# Side-chain substitutions in an antibody Fv against a YozE SAM-like protein

The site on this gammaproteobacterial YozE SAM-like domain-containing protein mixes aromatic and sulfur-containing side chains with charged residues and exposed loop backbone. A binder must cover the nonpolar surface without depriving the polar groups of partners. All structures and binding outcomes here came from prediction, not measurement.

Target sequence: MNEKTERYADEMFPSDYESWRYCIEGKCGQSLTPEFLQARIAILGDPHHEESRRFASLYGEPWREQVLAWFQRAADEAR

Starting Fv: VH: QVQLVQSGAEVKKPGASVKVSCKASGYTFTSHSINWMRQAPGQGLEWMGWIKTYNGHTTYADKFQGRVTFTLDTSISTAYMELSRLRSDDTAVYYCARAIAFIFAGIFDYWGQGTLVTVSS VL: DVVMTQSPLSLPVTLGQPASISCRSSQSLLAWGGNQLLHWYLQKPGQSPQLLIYLASNRESGVPDRFSGSGSGTDFTLKISRVEAEDVGVYYCMQFIKLPGTFGQGTKLEIK

Structure prediction before any mutation:
């Protein structure tokens, strides 16, 4: 296990961008492809989408905004 | 209306396997993960793991690693839990529950009705 | 594993009286941004668990306002201001800040 994965292995609530990337790619097994990233941004960026509303209801708007920003950063880096 | 409907009760012998289904309705199946819990008679709840419905990725609690398998049939919005090499202490009610798919510290807002699995010789 | 400890494990209460359930975790449930990752579930007799309180203090939709949650770090409390017959069941606290997710032992609330 490399140094990054050892630091984040147990972290279920990501504390920074790198931990968040590990949660998606490692824990969820999901590659950060441009198609995936754009789909997630469209959903989480739409305040009327049911998933976005439920996300904000359960976890709060500040967290929804932070996770959306991480998706956007990953999308920008993949261009 | 969100609903998770599980398959019926099972009676098994030690050493057998059991497969429990969890059919989801009332929401976009790929928007939430399916988590599995169990509850032995008179005991508390225990998390067994999850399956991400978007891509089929699984995580199993260490206690169940090697004996449990989660699968999906997304065409019928259904998740499955199979537990192999059953022992008498696997007798429990097994529950499925949903959580938002890409949230890591999950909150289980809807649960199935439970499936009793009895393992006896 | 994060150990979740509830007290009391058995809670007989007279109808209309308040009830209080304690939950302690073996490590802090505070996440960055101030969220307390502690949830409460109620399992009524013969039913599956249902979400009651999430993130320590937020009531799920449809949960009466006589239920309230509080606490931070490692110490959390669920309160019922006036117990009704429909409140009978087993109350579980739960953490998922760390893998594996873990539940408290449960507190059985009964009407005496």

Residues are numbered sequentially along each chain, not by an antibody scheme. Each variant was built on, and compared with, the best design so far.

## Heavy-chain N55Y + I107V

Heavy-chain N55Y + I107V was expected to weaken binding. In CDR-H2, N55 had hydrogen-bonded to target Q30 and the backbone of C28 and G29, while I107 in CDR-H3 had rested against target L58 and Y59. The variant could not be placed reliably, leaving each mutation's role unresolved, and the starting design was retained.

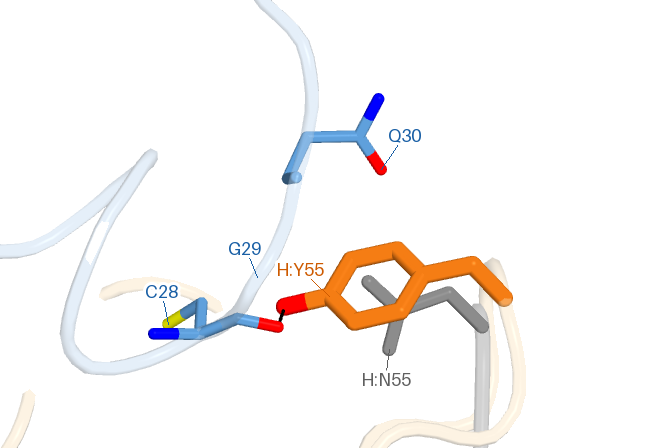
Heavy-chain N55Y near target C28, G29 and Q30, with the old side chain gray, the new one orange and target residues blue. These views use one predicted model apiece and draw its polar contacts as dashes; some don't hold up in repeat predictions, and the text doesn't count them.

## Heavy-chain I100L

The predicted effect of heavy-chain I100L on binding was strongly positive. Isoleucine at this CDR-H3 position had contacted target R54, F55 and L58, whereas leucine lay against F55 and Y59. Leucine branches farther from the backbone, which may have suited this aromatic surface. The mutation was carried forward.

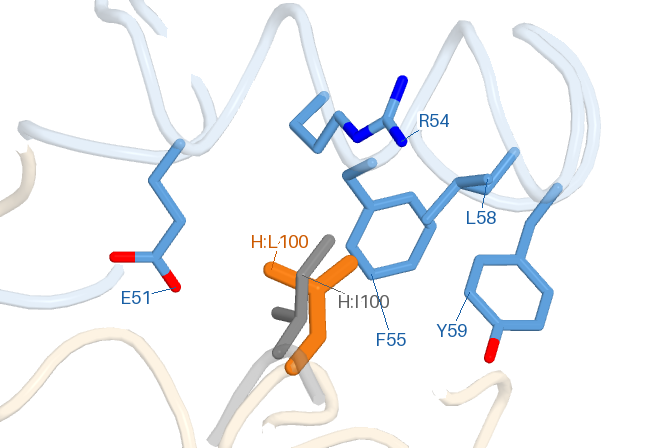
Heavy-chain I100L among target E51, R54, F55, L58 and Y59.

## Heavy-chain N55Y

In this binder, heavy-chain N55Y alone sharply reduced predicted binding and was discarded. Tyrosine leaned on target Q30 but lost asparagine's hydrogen bonds to the C28 and G29 backbone. Heavy-chain A105 also lost its backbone bond to target M12, while gaining packing against Y59. A compact amide probably fitted this loop better than a bulky ring.

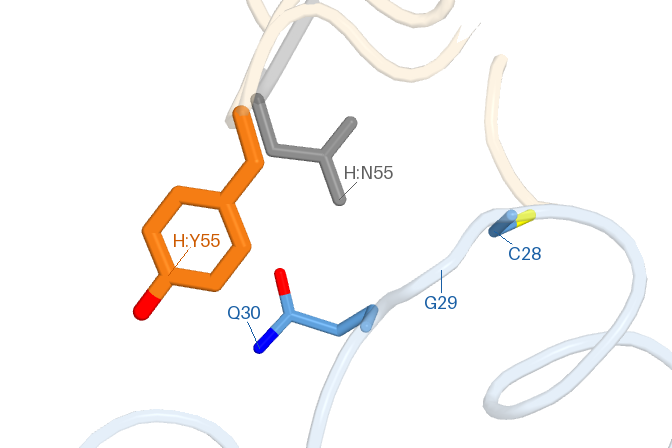
Heavy-chain N55Y beside target C28, G29 and Q30.

## Heavy-chain A105G

Heavy-chain A105G was predicted to be neutral for binding and was not kept. The backbone of this CDR-H3 alanine had hydrogen-bonded to target M12 and Y59, both of which glycine only grazed. Neither those bonds nor the methyl group appeared essential.

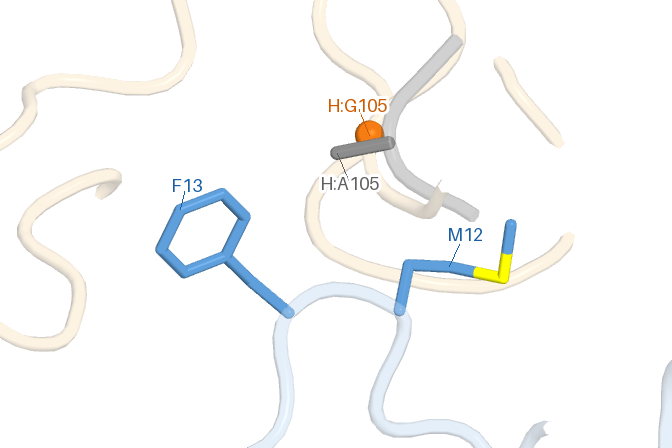
Heavy-chain A105G beside target M12 and F13.

## Heavy-chain N55Y + F104P

With heavy-chain N55Y + F104P, predicted association was disfavored, and neither mutation was retained. Tyrosine again lost the bonds to the target loop. In CDR-H3, proline kept phenylalanine's contacts with target M12, C23 and C28 but lost P14 and I24. Backbone bonds from heavy-chain A105 and light-chain I97 to target M12 also disappeared. Since N55Y was harmful alone, the decline could not be pinned on proline.

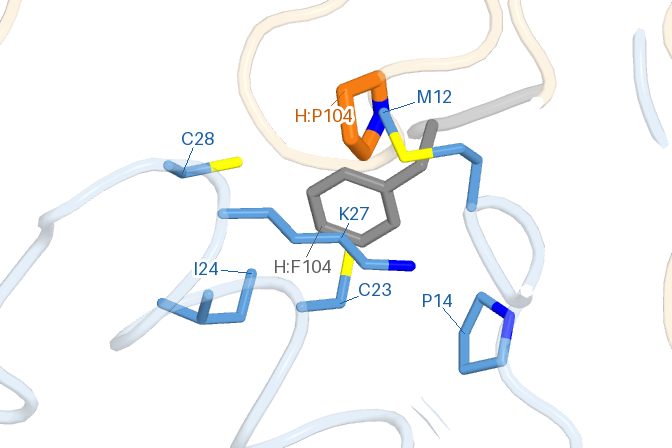
Heavy-chain F104P among target M12, P14, C23, I24 and C28.

## Heavy-chain K52I + F104L

Heavy-chain K52I + F104L was expected to improve binding, and both mutations were carried forward. In CDR-H2, isoleucine preserved lysine's contact with target C28 without its charge. Leucine kept target M12 and C28, exchanging P14, C23 and I24 for K27. Heavy-chain L100 gained target R54 and L58, although both backbone bonds to M12 were lost. Easier burial of an uncharged residue or repacking of CDR-H3 may have helped, but neither mutation was tested alone.

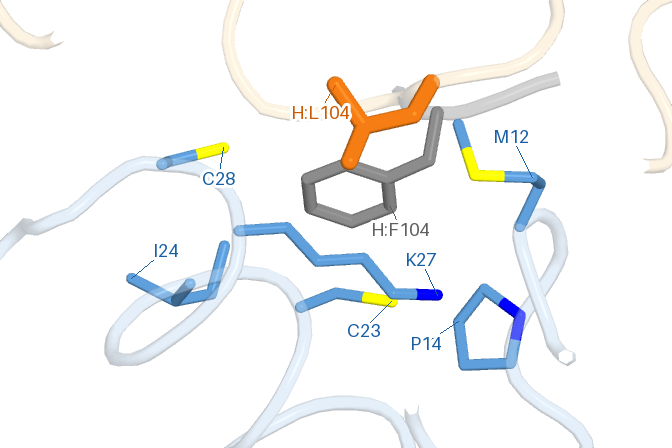
Heavy-chain F104L among target M12, P14, C23, I24, K27 and C28.

## Heavy-chain L104H

The computed effect of heavy-chain L104H was neutral, so leucine stayed. Histidine met the same target residues, M12, K27 and C28, suggesting tolerance of some polarity. Heavy-chain L100 lost contact with target R54 and L58 at no evident cost.

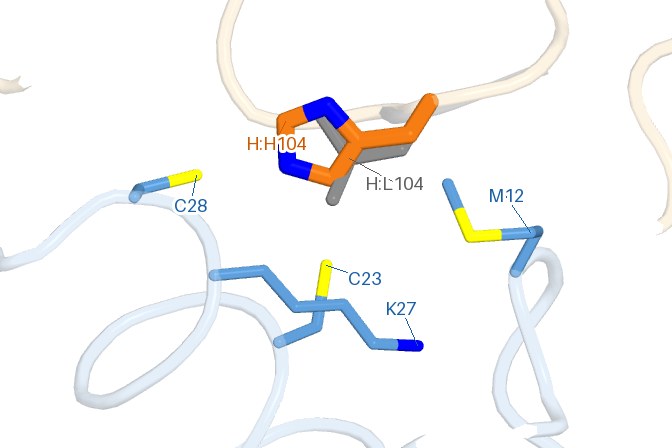
Heavy-chain L104H beside target M12, C23, K27 and C28.

## Heavy-chain F102I

Heavy-chain F102I reduced modelled binding and was dropped. This CDR-H3 phenylalanine had nestled among target I24, C28, Q30, F36 and R40, whereas isoleucine met L44, F55 and F71. Other binder residues lost contacts with target M12, F13 and L58. The smaller side chain apparently settled elsewhere and disturbed the surrounding fit.

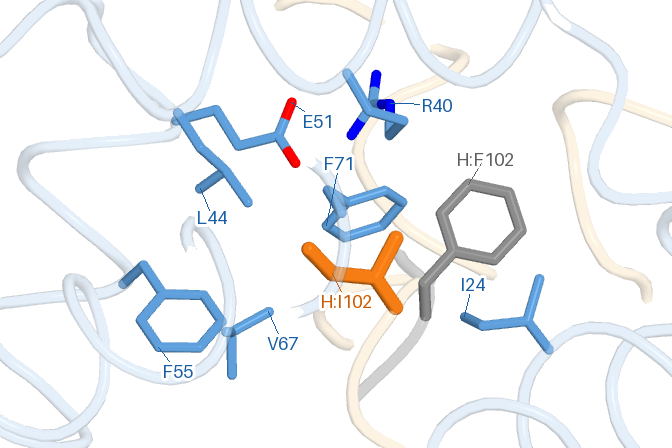
Heavy-chain F102I among target I24, R40, L44, F55 and F71.

## Heavy-chain F102Q

Applied to this binder, heavy-chain F102Q was predicted to be highly detrimental. Glutamine lost all of phenylalanine's contacts and found no lasting replacement. Taken with the isoleucine variant, this suggested that both nonpolar character and ring shape mattered. Phenylalanine remained.

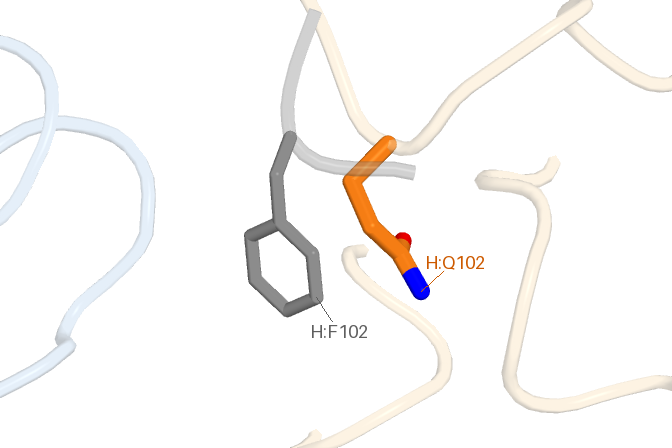
Heavy-chain F102Q, with the old binder superimposed on the new pose.

## Heavy-chain H32Y + light-chain N35F

For the binder carrying heavy-chain H32Y + light-chain N35F, predicted association was favored over the best design so far. In CDR-H1, histidine had made no persistent contact, whereas tyrosine hydrogen-bonded to target E50 and lay against E50 and R54. In CDR-L1, asparagine had merely brushed target F13, whereas phenylalanine joined F13, Y59 and W63. Heavy-chain L100 meanwhile traded target R54 and L58 for E51. Either new ring could have helped by extending the interface, and both were carried forward.

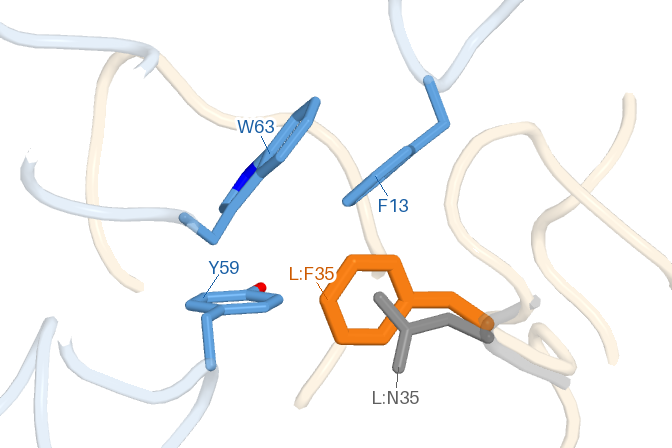
Light-chain N35F beside target F13, Y59 and W63.

## Light-chain W32P + E60A

Light-chain W32P + E60A left the predicted hold neither tighter nor looser and was not adopted. In CDR-L1, tryptophan had contacted target S15, and proline added F13 and P14. In CDR-L2, alanine removed a salt bridge to target R54. The effects may have been small or may have cancelled.

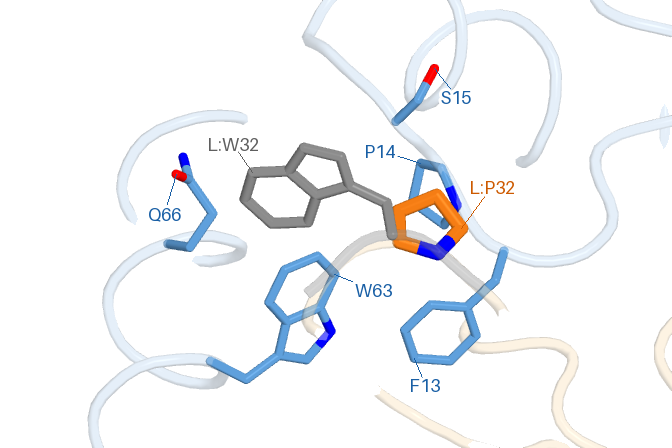
Light-chain W32P near target F13, P14, S15, W63 and Q66.

## Heavy-chain L100K

Heavy-chain L100K was expected to weaken binding greatly and was rejected. Leucine had contacted target E51 and F55, but the lysine variant gave no dependable structure. Burying a charge beside target F55 and near the positive R54 was a plausible, unconfirmed cause.

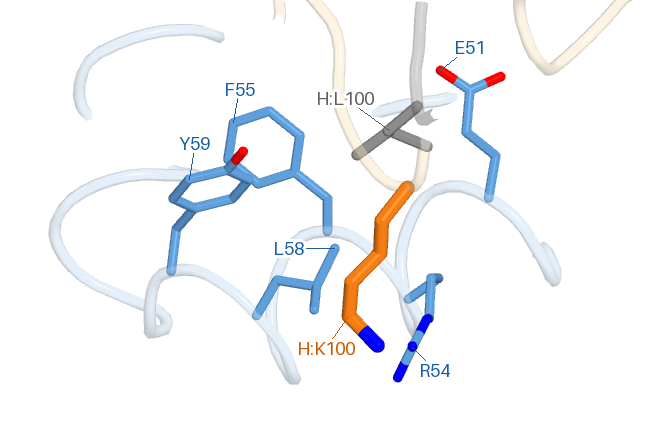
Heavy-chain L100K, superimposed on the earlier pose, with target E51, R54, F55, L58 and Y59.

## Heavy-chain I52V + R98T

The predicted effect of heavy-chain I52V + R98T was neutral, and neither mutation was kept. Valine preserved the contact with target C28. Threonine, in CDR-H3, removed a positive charge near target R54 and made no stable contact. Any relief of repulsion may have been offset as heavy-chain Y32 lost its hold on target E50.

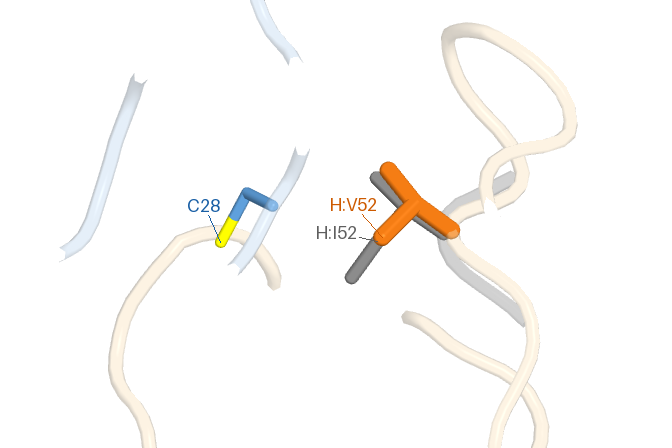
Heavy-chain I52V beside target C28.

## Heavy-chain A105S

Heavy-chain A105S did not appreciably alter modelled binding, so alanine stayed. Serine retained the packing against target F13 and Y59 and added a hydrogen bond to Y59. That bond perhaps only repaid the cost of stripping water from the hydroxyl.

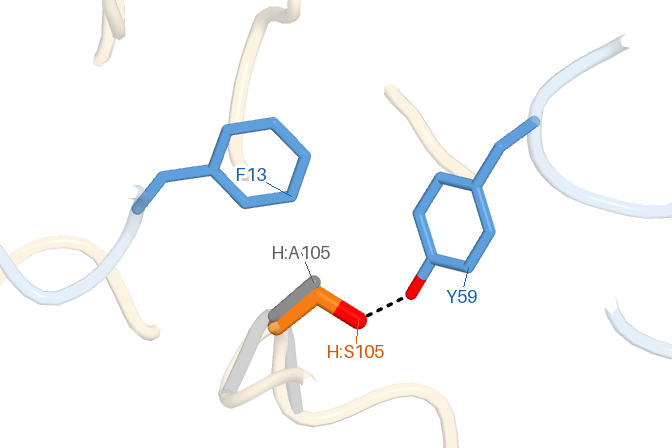
Heavy-chain A105S beside target F13 and Y59.

## Light-chain K98S

Light-chain K98S was predicted to be neutral for binding and was not retained. The CDR-L3 lysine had formed a salt bridge with target D10, whereas serine only skimmed M12. Heavy-chain T28 gained hydrogen bonds to target E50, so the bridge was probably either minor or compensated.

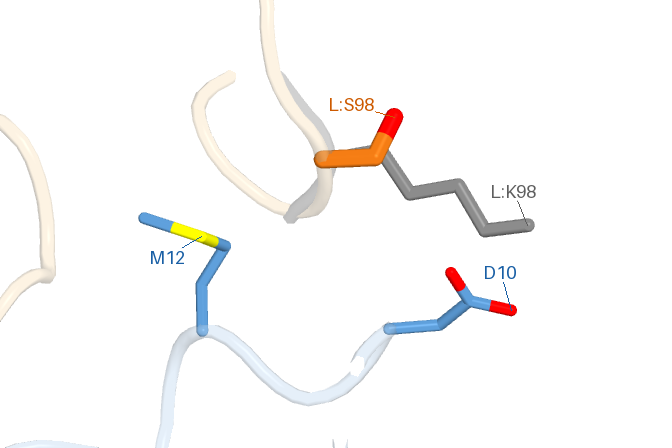
Light-chain K98S near target D10 and M12.

## Heavy-chain L104V

With heavy-chain L104V, predicted association was on par with the best design so far, which kept leucine. Valine still reached target M12 and K27 but no longer C28, suggesting that this last contact was dispensable here.

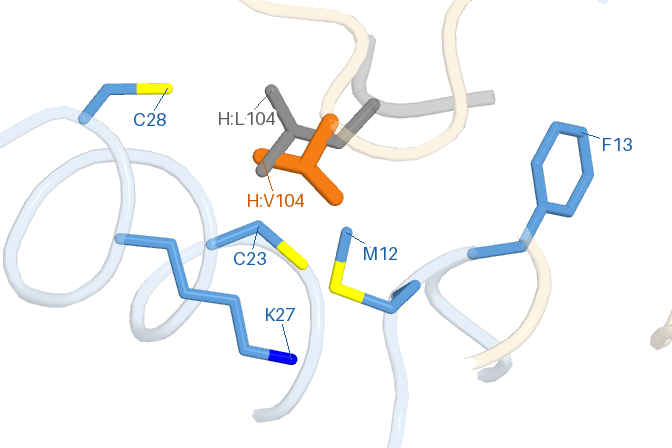
Heavy-chain L104V among target M12, F13, C23, K27 and C28.

## Light-chain W32P + F35L

Light-chain W32P + F35L made the computed hold neither tighter nor looser and was not adopted. Leucine kept target F13 and W63 but lost Y59, while proline added F13, P14 and W63 to the existing S15 contact. Aliphatic side chains apparently could cover this aromatic patch, at least in combination.

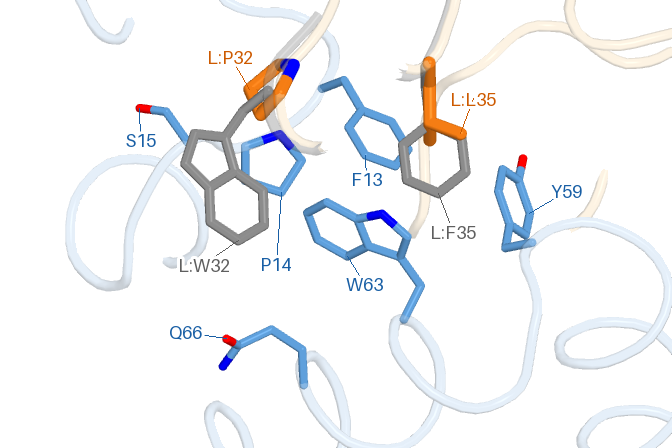
Light-chain W32P + F35L near target F13, P14, S15, Y59 and W63.

## Heavy-chain H32Y + K52I + I100L + F104L with light-chain N35F

The best design overall carried these five mutations. Its interface was modelled with confidence, and its predicted binding was far better than that of the start.

Final Fv: VH: QVQLVQSGAEVKKPGASVKVSCKASGYTFTSYSINWMRQAPGQGLEWMGWIITYNGHTTYADKFQGRVTFTLDTSISTAYMELSRLRSDDTAVYYCARALAFILAGIFDYWGQGTLVTVSS VL: DVVMTQSPLSLPVTLGQPASISCRSSQSLLAWGGFQLLHWYLQKPGQSPQLLIYLASNRESGVPDRFSGSGSGTDFTLKISRVEAEDVGVYYCMQFIKLPGTFGQGTKLEIK

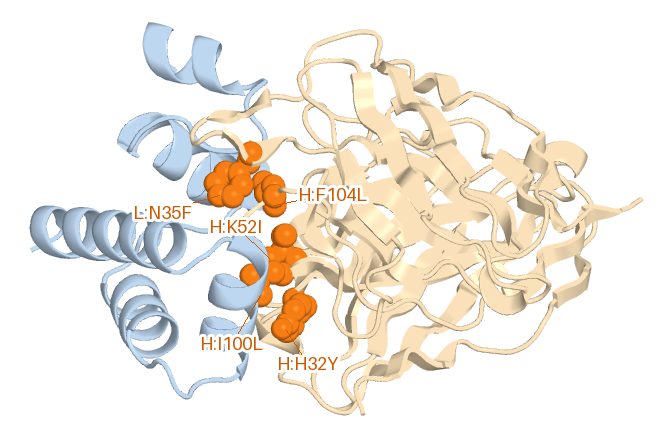
The final complex, with the target pale blue, the binder pale orange and side chains differing from the start as orange spheres.

The predictions favored a nonpolar CDR-H3 bordered by well-placed polar groups. The clearest preferences lay in the heavy chain: leucine at 100 against target F55, phenylalanine at 102 among target I24, F36 and R40, and asparagine at 55 bonded to the target C28 and G29 backbone.

Paired mutations also supported an aliphatic residue at heavy-chain 52 with leucine at 104, and tyrosine at heavy-chain 32 with a nonpolar light-chain 35 over target F13 and W63. Heavy-chain 104 tolerated histidine or valine, heavy-chain 105 accepted other small residues, and the light-chain salt bridges appeared replaceable. The predictions argued against lysine or isoleucine at heavy-chain 100, a smaller or polar residue at 102, and a bulky ring at 55.